# Reading a Nanobody Interface: Edits Against a DUF2093 Domain Protein

## The surface and the starting binder

The target is a DUF2093 domain-containing protein from *Ferrovibrio* sp., and the binder is a nanobody, a single antibody domain of 113 residues. The structures here are computer predictions, and each outcome is a score computed on the predicted interface, not a laboratory measurement.

Target sequence: MDPHFSGRDNEARLHFRDGSYDIVVPGNYVICAVTGMRIPLDRLRYWDVPSQRAFVSAAVAVQALWGKSADSKASE

Starting binder sequence: DVQLQASGGGSVQAGGSLRLSCVASQNISTFVFMGWYRQVPGSQRERVALIAEDLILYAGSVEGRFTISRDNAKNSIYLQMNNLKPEDSAVYYCRAHKGRDYWGQGTQVTVSS

Predicted starting complex, target first:
């Protein structure tokens, strides 16, 4: 008996796009980039395309992204 | 893809109020968050307020004076700005995140003493 088997219950690998994602490696969940929690694919709603990070909730996404600004550096 | 239109800026005397609006071209219930930033020439763009499904945040300098709100039916967020001070003068920008950041054109707020 092999309790560690990770067949269909393994981490998916996704490529995030604006409003959608492609499945690169099939699986049942992804990992939240901030909390480390598993996010079932049917509950996955929050991600950041530039960093390719998934988030378990809007609040967690805000923690990761709130301070980010395109204009935080000197004007170009 | 996502387009944001900010409005409601103008000139007001100190102690006055203004209400900013930001309308999105898509259903905002699908966004991760939306918010307001502001920038004075020569300075970094700074955080003002942010709204998400289960979270509202304010910069300390505006807490108690500004209120962010969301109307999903109108695809809009608002910033009610009360008790305005000259240091609140800036260009205010709407931000939305849906996979990536989208920014509106700014709306000027000018507070005179």
């Amino acid at each position: 008996m092999d309790p560690h088997f990770s067949g269909r219950d393994n981490e998916a690998r996704l490529h995030f796009r604006d409003g959608s994602y492609d499945i690169v490696v099939p699986g049942n969940y992804v990992i939240c980039a901030v909390t480390g929690m598993r996010i079932p694919l049917d509950r996955l709603r929050y991600w950041d395309v530039p960093s390719q990070r998934a988030f378990v909730s809007a609040a967690v996404a805000v923690q990761a992204l709130w301070g980010k600004s395109a204009d935080s550096k000197a004007s170009e | 893809d996502v387009q944001l239109q900010a409005s409601g800026g103008g000139s007001v005397q100190a102690g006055g109020s203004l209400r900013l609006s930001c309308v999105a071209s898509q259903n905002i219930s699908t966004f991760v968050f939306m918010g307001w930033y502001r920038q004075v020439p020569g300075s970094q763009r700074e955080r003002v307020a942010l709204i998400a499904e289960d979270l509202i945040l304010y910069a300390g300098s505006v807490e108690g004076r500004f209120t962010i709100s969301r109307d999903n039916a109108k695809n809009s967020i608002y910033l009610q700005m009360n008790n305005l001070k000259p240091e609140d003068s800036a260009v205010y920008y709407c931000r939305a995140h849906k996979g990536r950041d989208y920014w509106g054109q700014g709306t000027q707020v000018t507070v005179s003493s």

Residues are numbered sequentially along each chain as shown, not by an antibody scheme.

The binder covers a surface with two characters. One part is greasy and helical, built from the target's A58, A61, V62, L65 and W66. The other is more polar: a strand carrying Y46, W47 and D48, and a loop with the acidic D18 beside G19.

In the starting model, the binder's F33 (CDR1) and L50 and L55 (CDR2) rest on the helical part, as do the framework residues Y37 and R47. CDR3 reaches the polar part. There H97 hydrogen-bonds to the target's D48, R100 forms a salt bridge with D18, and G99 pairs backbone to backbone with V49. Each mutant below is compared with the baseline, the best design so far.

## L55M

The L55M mutant is predicted to bind on par with the baseline, which stays unchanged. The binder's L55, in CDR2, lies against the target's A59 and V62, and M55 touches the same two residues. The likely reason is that one flexible, greasy side chain replaces another of similar size.

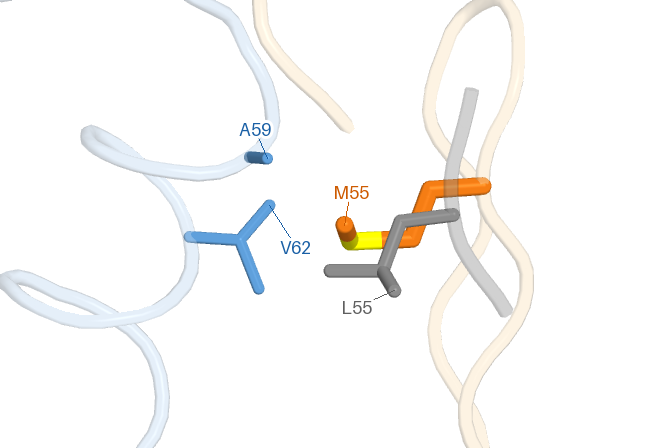
Close-up of L55M, with the old side chain gray, the new one orange and the target's A59 and V62 blue. Each close-up shows one of several predicted models, with close polar atoms joined by dashes; the text follows the consensus of the predictions, so the two can differ.

## S29F

With S29F, predicted binding holds steady, and the baseline is kept. S29 sits in CDR1 and has no lasting contact with the target. The model does not place F29 reliably, so there is no dependable new contact to read. An edit at a position away from the interface plausibly has little to change.

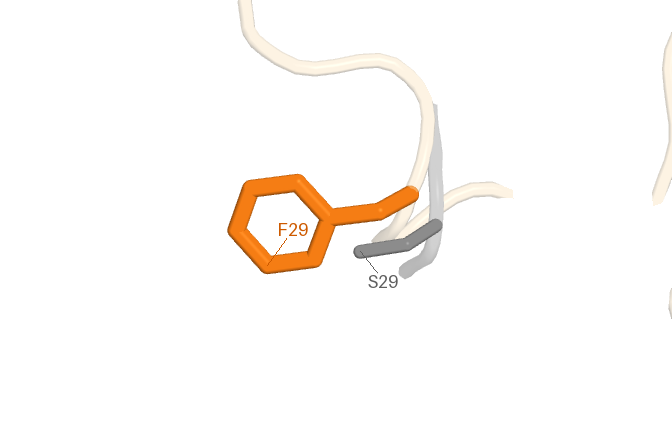
Close-up of S29F, with no target residue close enough to be drawn.

## T30L, D54G and G99E

Put simply, T30L, D54G and G99E together make a binder expected to hold the target just as before, so the baseline does not move. Positions 30 (CDR1) and 54 (CDR2) have no steady contact before or after. In CDR3, E99 keeps the backbone pairing with the target's V49, and its side chain gains a hydrogen bond to the backbone of G19 and contact with D18, G19 and W47. Elsewhere, the binder's Y37 loses its hydrogen bond to the backbone of W66. One inference is that the new contacts are offset by the negative charge of E99 lying close to the equally negative D18, though three simultaneous edits cannot be separated.

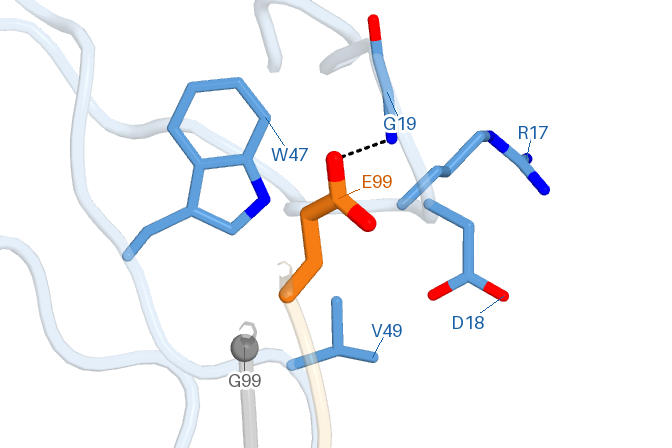
Close-up of G99E, with the target's R17, D18, G19, W47 and V49.

## H97Y

Flagging H97Y: this mutant is probably tighter than the baseline, by prediction, and it becomes the new baseline. H97 in CDR3 hydrogen-bonds to the target's D48 and rests on D48 and L65. Y97 keeps all of that and adds a hydrogen bond from its side chain to the backbone of W47. Small shifts follow elsewhere: the binder's V32 now touches A58 and R100 touches P50, while L55 leaves A59. The gain plausibly comes from a larger aromatic side chain that still offers a polar group.

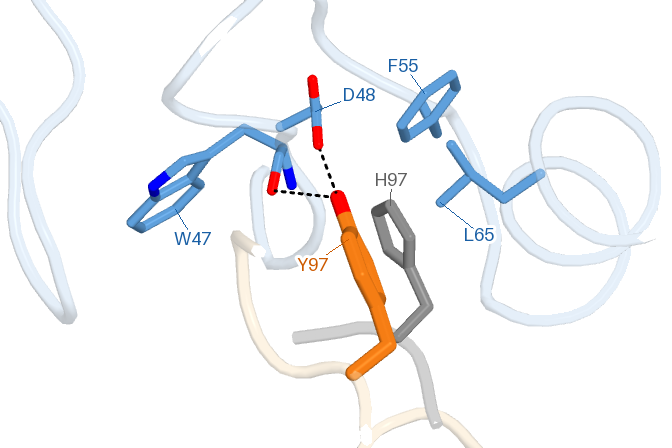
Close-up of H97Y, with the target's W47, D48, F55 and L65.

## Y97G

The Y97G mutant is predicted to be far looser than the baseline, which is retained. Y97 supplies hydrogen bonds to D48 and to the backbone of W47, along with contact to D48 and L65. The model gives G97 no trustworthy placement. Glycine has no side chain with which to replace any of those contacts, which probably accounts for much of the loss.

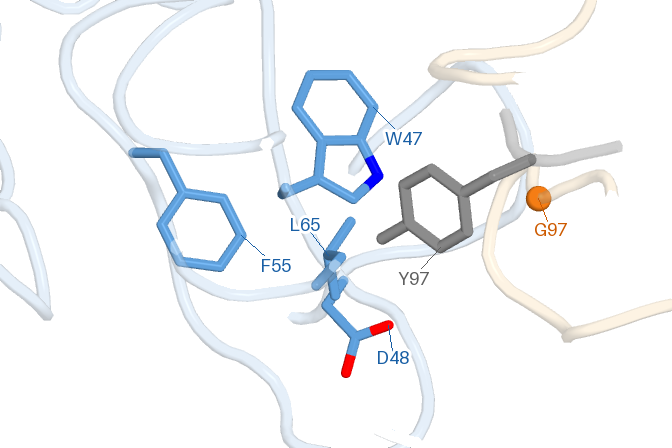
Close-up of Y97G, with the target's W47, D48, F55 and L65.

## R95Y, Y97N and G99L

With R95Y, Y97N and G99L combined, predicted binding weakens severely, and the baseline stands. All three positions are in CDR3. Before the edits, R95 hydrogen-bonds to the backbone of the target's L65, Y97 holds D48 and W47, and G99 pairs with the backbone of V49. None of the three replacements is placed with confidence. Asparagine is smaller than tyrosine and not aromatic, so its arrival may contribute, but the trial cannot divide the loss among the three edits.

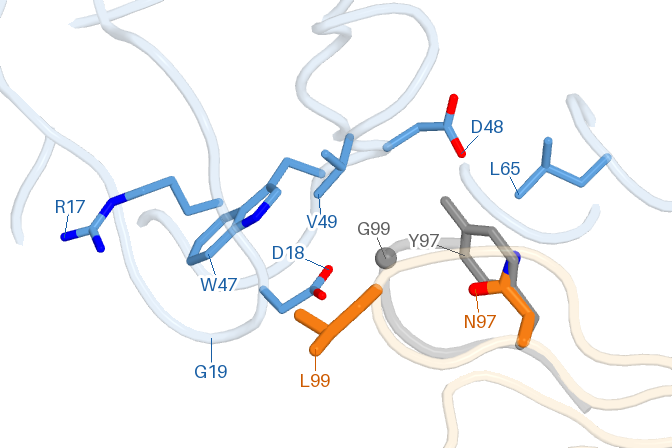
Close-up of G99L and Y97N, laid onto the earlier design's pose, with the target's R17, D18, G19, W47, D48, V49 and L65.

## R100Y

Put simply, R100Y makes a binder predicted to stick to the target much less tightly, and the baseline remains in place. The binder's R100 is in CDR3, where it forms a salt bridge with the target's D18 and lies against D18, V49 and P50. The position of Y100 is uncertain in the model. Tyrosine carries no positive charge, so it cannot restore the salt bridge, and that is the likeliest single reason for the drop.

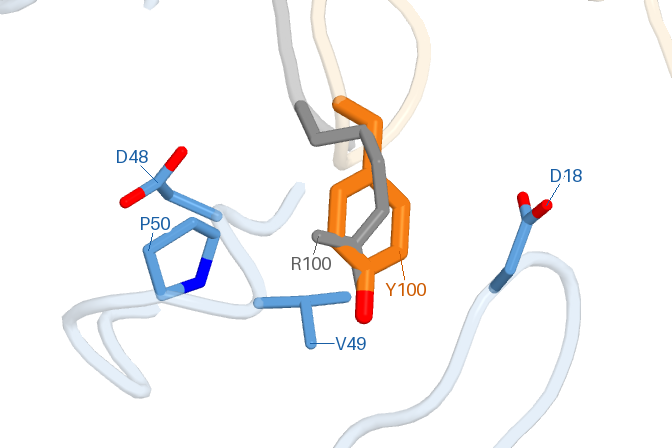
Close-up of R100Y, with the target's D18, D48, V49 and P50.

## Y97I

Flagging Y97I: this mutant is probably far looser than the baseline, as modelled, and is not carried forward. The edit swaps the same CDR3 tyrosine for a purely greasy side chain. I97 could in principle sit near L65, but it cannot hydrogen-bond through its side chain to D48 or to the backbone of W47. That missing polarity is a reasonable explanation, although the model is unsure where I97 goes.

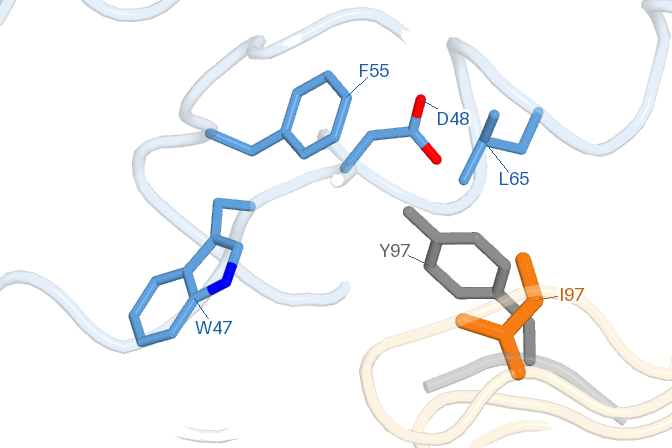
Close-up of Y97I, laid onto the earlier design's pose, with the target's W47, D48, F55 and L65.

## Y97P

The Y97P mutant is computed to be far looser than the baseline, which is unchanged. The hydrogen bonds and the contact with L65 that Y97 provides have no reliable substitute, since P97 is not placed with confidence. Proline is smaller than tyrosine and has no polar side-chain group, so it probably cannot serve D48.

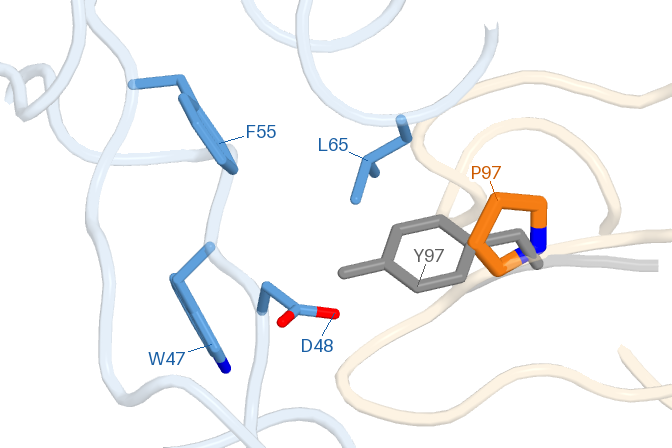
Close-up of Y97P, with the target's W47, D48, F55 and L65.

## G99H

With G99H, predicted binding improves by a large margin, and the mutant becomes the new baseline. G99 in CDR3 touches the target only through its backbone pairing with V49. H99 keeps that pairing, while its side chain hydrogen-bonds to the backbones of G19 and R45 and rests on G19 and W47. There is a cost nearby: the binder's R100 loses its salt bridge with D18 and its contact with V49 and P50, though Y102 gains a hydrogen bond to D18. The improvement plausibly reflects an aromatic, polar side chain where there was none.

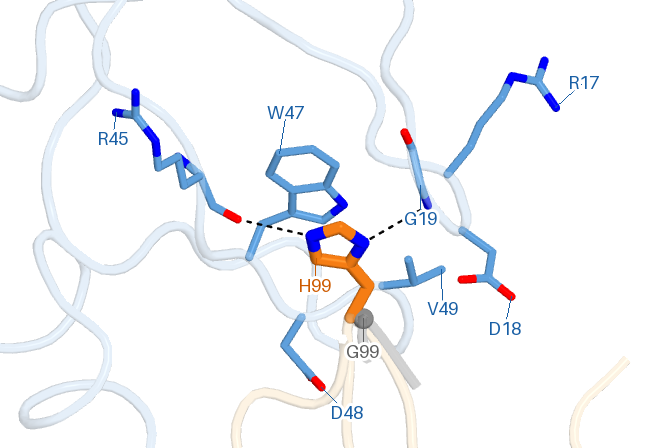
Close-up of G99H, with the target's R17, D18, G19, R45, W47, D48 and V49.

## T30S, D54E and H99Y

Put simply, T30S, D54E and H99Y together make a binder expected to stick to the target more tightly, and this mutant is the new baseline. Positions 30 and 54 again have no steady contact with the target. Y99 gives up the histidine's hydrogen bonds to G19 and R45, keeps the backbone pairing with V49, and lies against D18, G19 and W47. R100 regains its salt bridge with D18 and its contact with V49 and P50, while Y102 loses its hydrogen bond to D18. The returning charge pair may help, but the three edits are not tested separately.

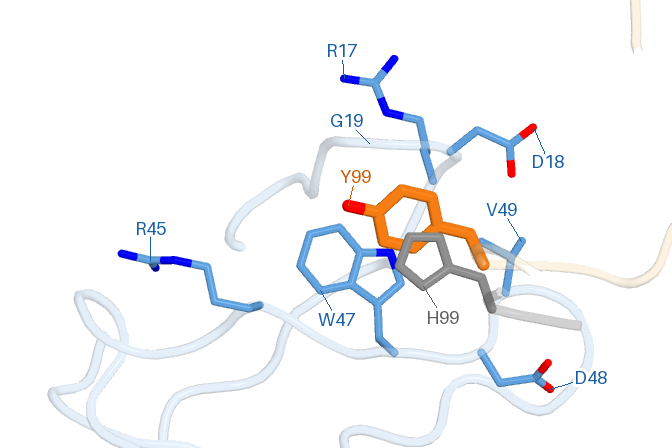
Close-up of H99Y, with the target's R17, D18, G19, R45, W47, D48 and V49.

## L50F

Flagging L50F: this mutant is probably far looser than the baseline, by prediction, and is set aside. L50 in CDR2 rests on the target's V62 and W66, and F50 touches the same pair. The binder's R47 even gains contact with A70. The contacts therefore do not explain the loss. Phenylalanine is bulkier than leucine, and crowding is a possible cause, but only a tentative one.

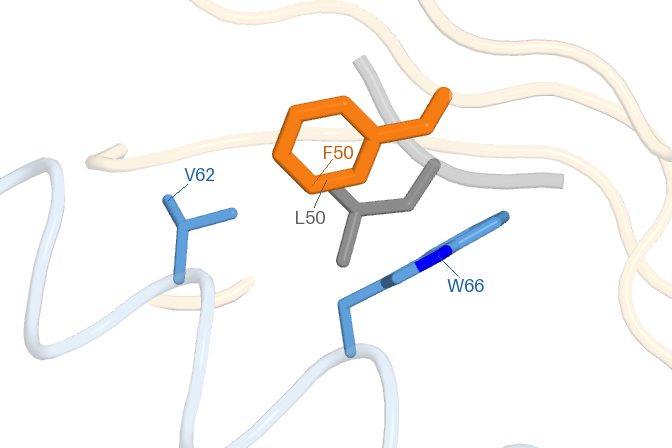
Close-up of L50F, with the target's V62 and W66.

## F33G

The F33G mutant is predicted to be far looser than the baseline, which holds its place. F33 in CDR1 lies against V62 and L65 on the target's greasy helix. G33 has only a marginal contact with W66, and the whole binder shifts in the model. The binder's R95 and Y97 move onto W66, while Y37 and R47 leave it and L50 leaves V62. Removing a large greasy side chain probably takes away an anchor for this pose.

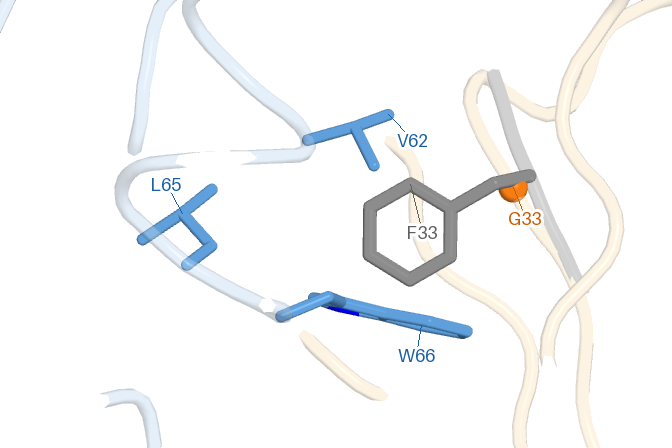
Close-up of F33G, with the target's V62, L65 and W66.

## Y99G

With Y99G, predicted binding weakens greatly, and the baseline is kept. The backbone pairing with V49 survives, but the contact of Y99 with D18, G19 and W47 disappears. Since this is a single edit, the loss points to the side chain at position 99: the backbone pairing alone seems not to be enough.

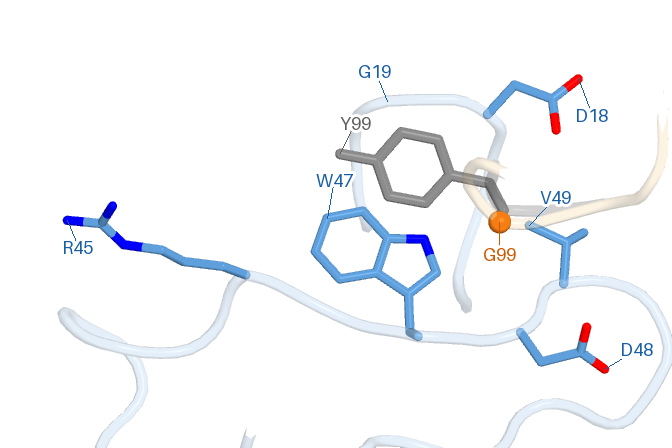
Close-up of Y99G, with the target's D18, G19, R45, W47, D48 and V49.

## L50N

Put simply, L50N makes a binder expected to hold the target just as before, so the baseline does not change. N50 keeps contact with the target's W66 but loses V62. A polar side chain in place of a greasy one might be expected to cost something here, and the contacts do not show what compensates.

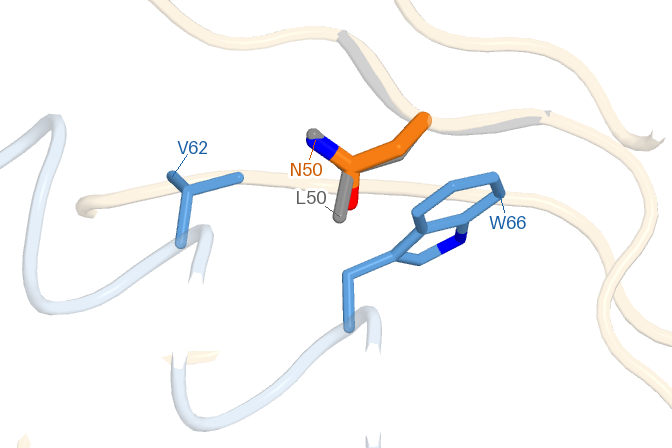
Close-up of L50N, with the old binder laid onto the new pose and the target's V62 and W66.

## Y99T

Flagging Y99T: this mutant is probably far looser than the baseline, as computed, and is not adopted. T99 retains the backbone pairing with V49 and contact with W47, and it gains a hydrogen bond to D18. It no longer lies against D18 and G19. Threonine is small and not aromatic, so it likely covers too little of this surface, and the new hydrogen bond does not make up for that.

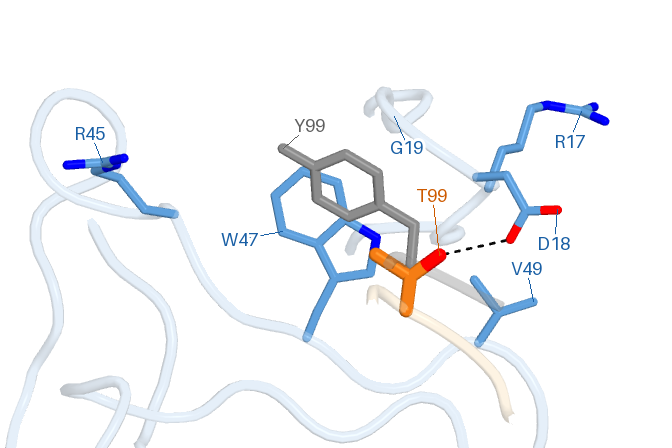
Close-up of Y99T, with the target's R17, D18, G19, R45, W47 and V49.

## L55K, Y97W and Y102Q

The mutant combining L55K, Y97W and Y102Q is predicted to be tighter than the baseline and replaces it. K55 loses the contact L55 has with V62, and Q102 loses a marginal one with D18. W97 gives up the hydrogen bond to the backbone of W47 but keeps the one to D48, and it spreads over W47, D48, F55, A61 and L65. The larger aromatic surface of tryptophan is a plausible source of the gain, though the other two edits may also matter.

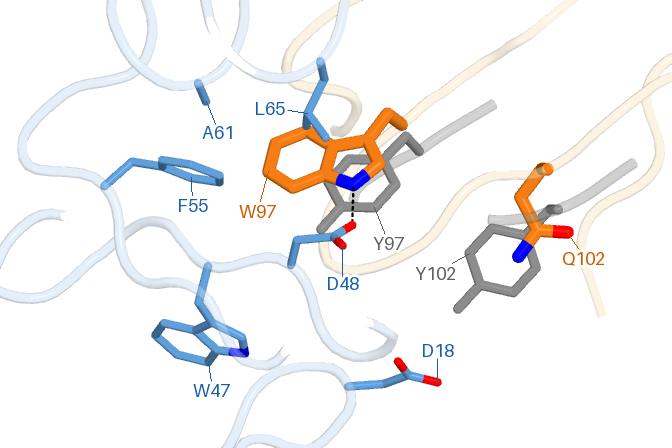
Close-up of Y97W and Y102Q, with the target's D18, W47, D48, F55, A61 and L65.

## The final design

This last mutant is the best design overall, and it is predicted to bind far more tightly than the starting binder. It differs from the start by T30S, D54E, L55K, H97W, G99Y and Y102Q.

Final binder sequence: DVQLQASGGGSVQAGGSLRLSCVASQNISSFVFMGWYRQVPGSQRERVALIAEEKILYAGSVEGRFTISRDNAKNSIYLQMNNLKPEDSAVYYCRAWKYRDQWGQGTQVTVSS

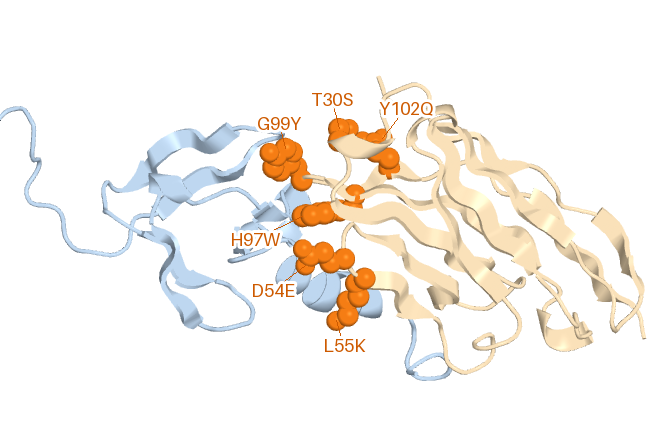
The whole final complex, with the target pale blue, the binder pale orange and the side chains that differ from the start shown as orange spheres.

## What this target wants from a binder

The predictions favor a binder whose CDR3 carries the polar part of the surface while CDR1 holds the greasy helix.

Position 97 favors a large aromatic side chain that can also hydrogen-bond to the target's D48. Tyrosine improves on histidine, and tryptophan appears in a better design still, though alongside two other edits. Glycine, isoleucine and proline each fare far worse alone, so size, aromaticity and polarity are best kept together.

Position 99 favors an aromatic side chain over G19 and W47, with the backbone pairing to V49 intact. Histidine is a large gain over glycine, and tyrosine sits in the design that surpasses it. Glycine and threonine both fall far behind tyrosine. Glutamate, tried only in company and in an earlier baseline, brings no gain, and a negative charge so near D18 is a sensible thing to avoid.

Position 100 favors arginine, whose positive charge matches D18; tyrosine there is much worse. The histidine mutant at 99 does improve without that salt bridge, so the charge pair is valuable but not the only route to a better score.

Position 33 favors a large greasy side chain against V62 and L65, and glycine is a poor substitute. Position 50 tolerates leucine or asparagine but not phenylalanine, which suggests caution with bulk. Position 55 accepts methionine freely, and lysine appears there in the final design, so its contact with the helix seems dispensable. Positions 29, 30 and 54 make no dependable contact and offer little clear guidance. R95 has been changed only together with other residues, so its own importance remains open.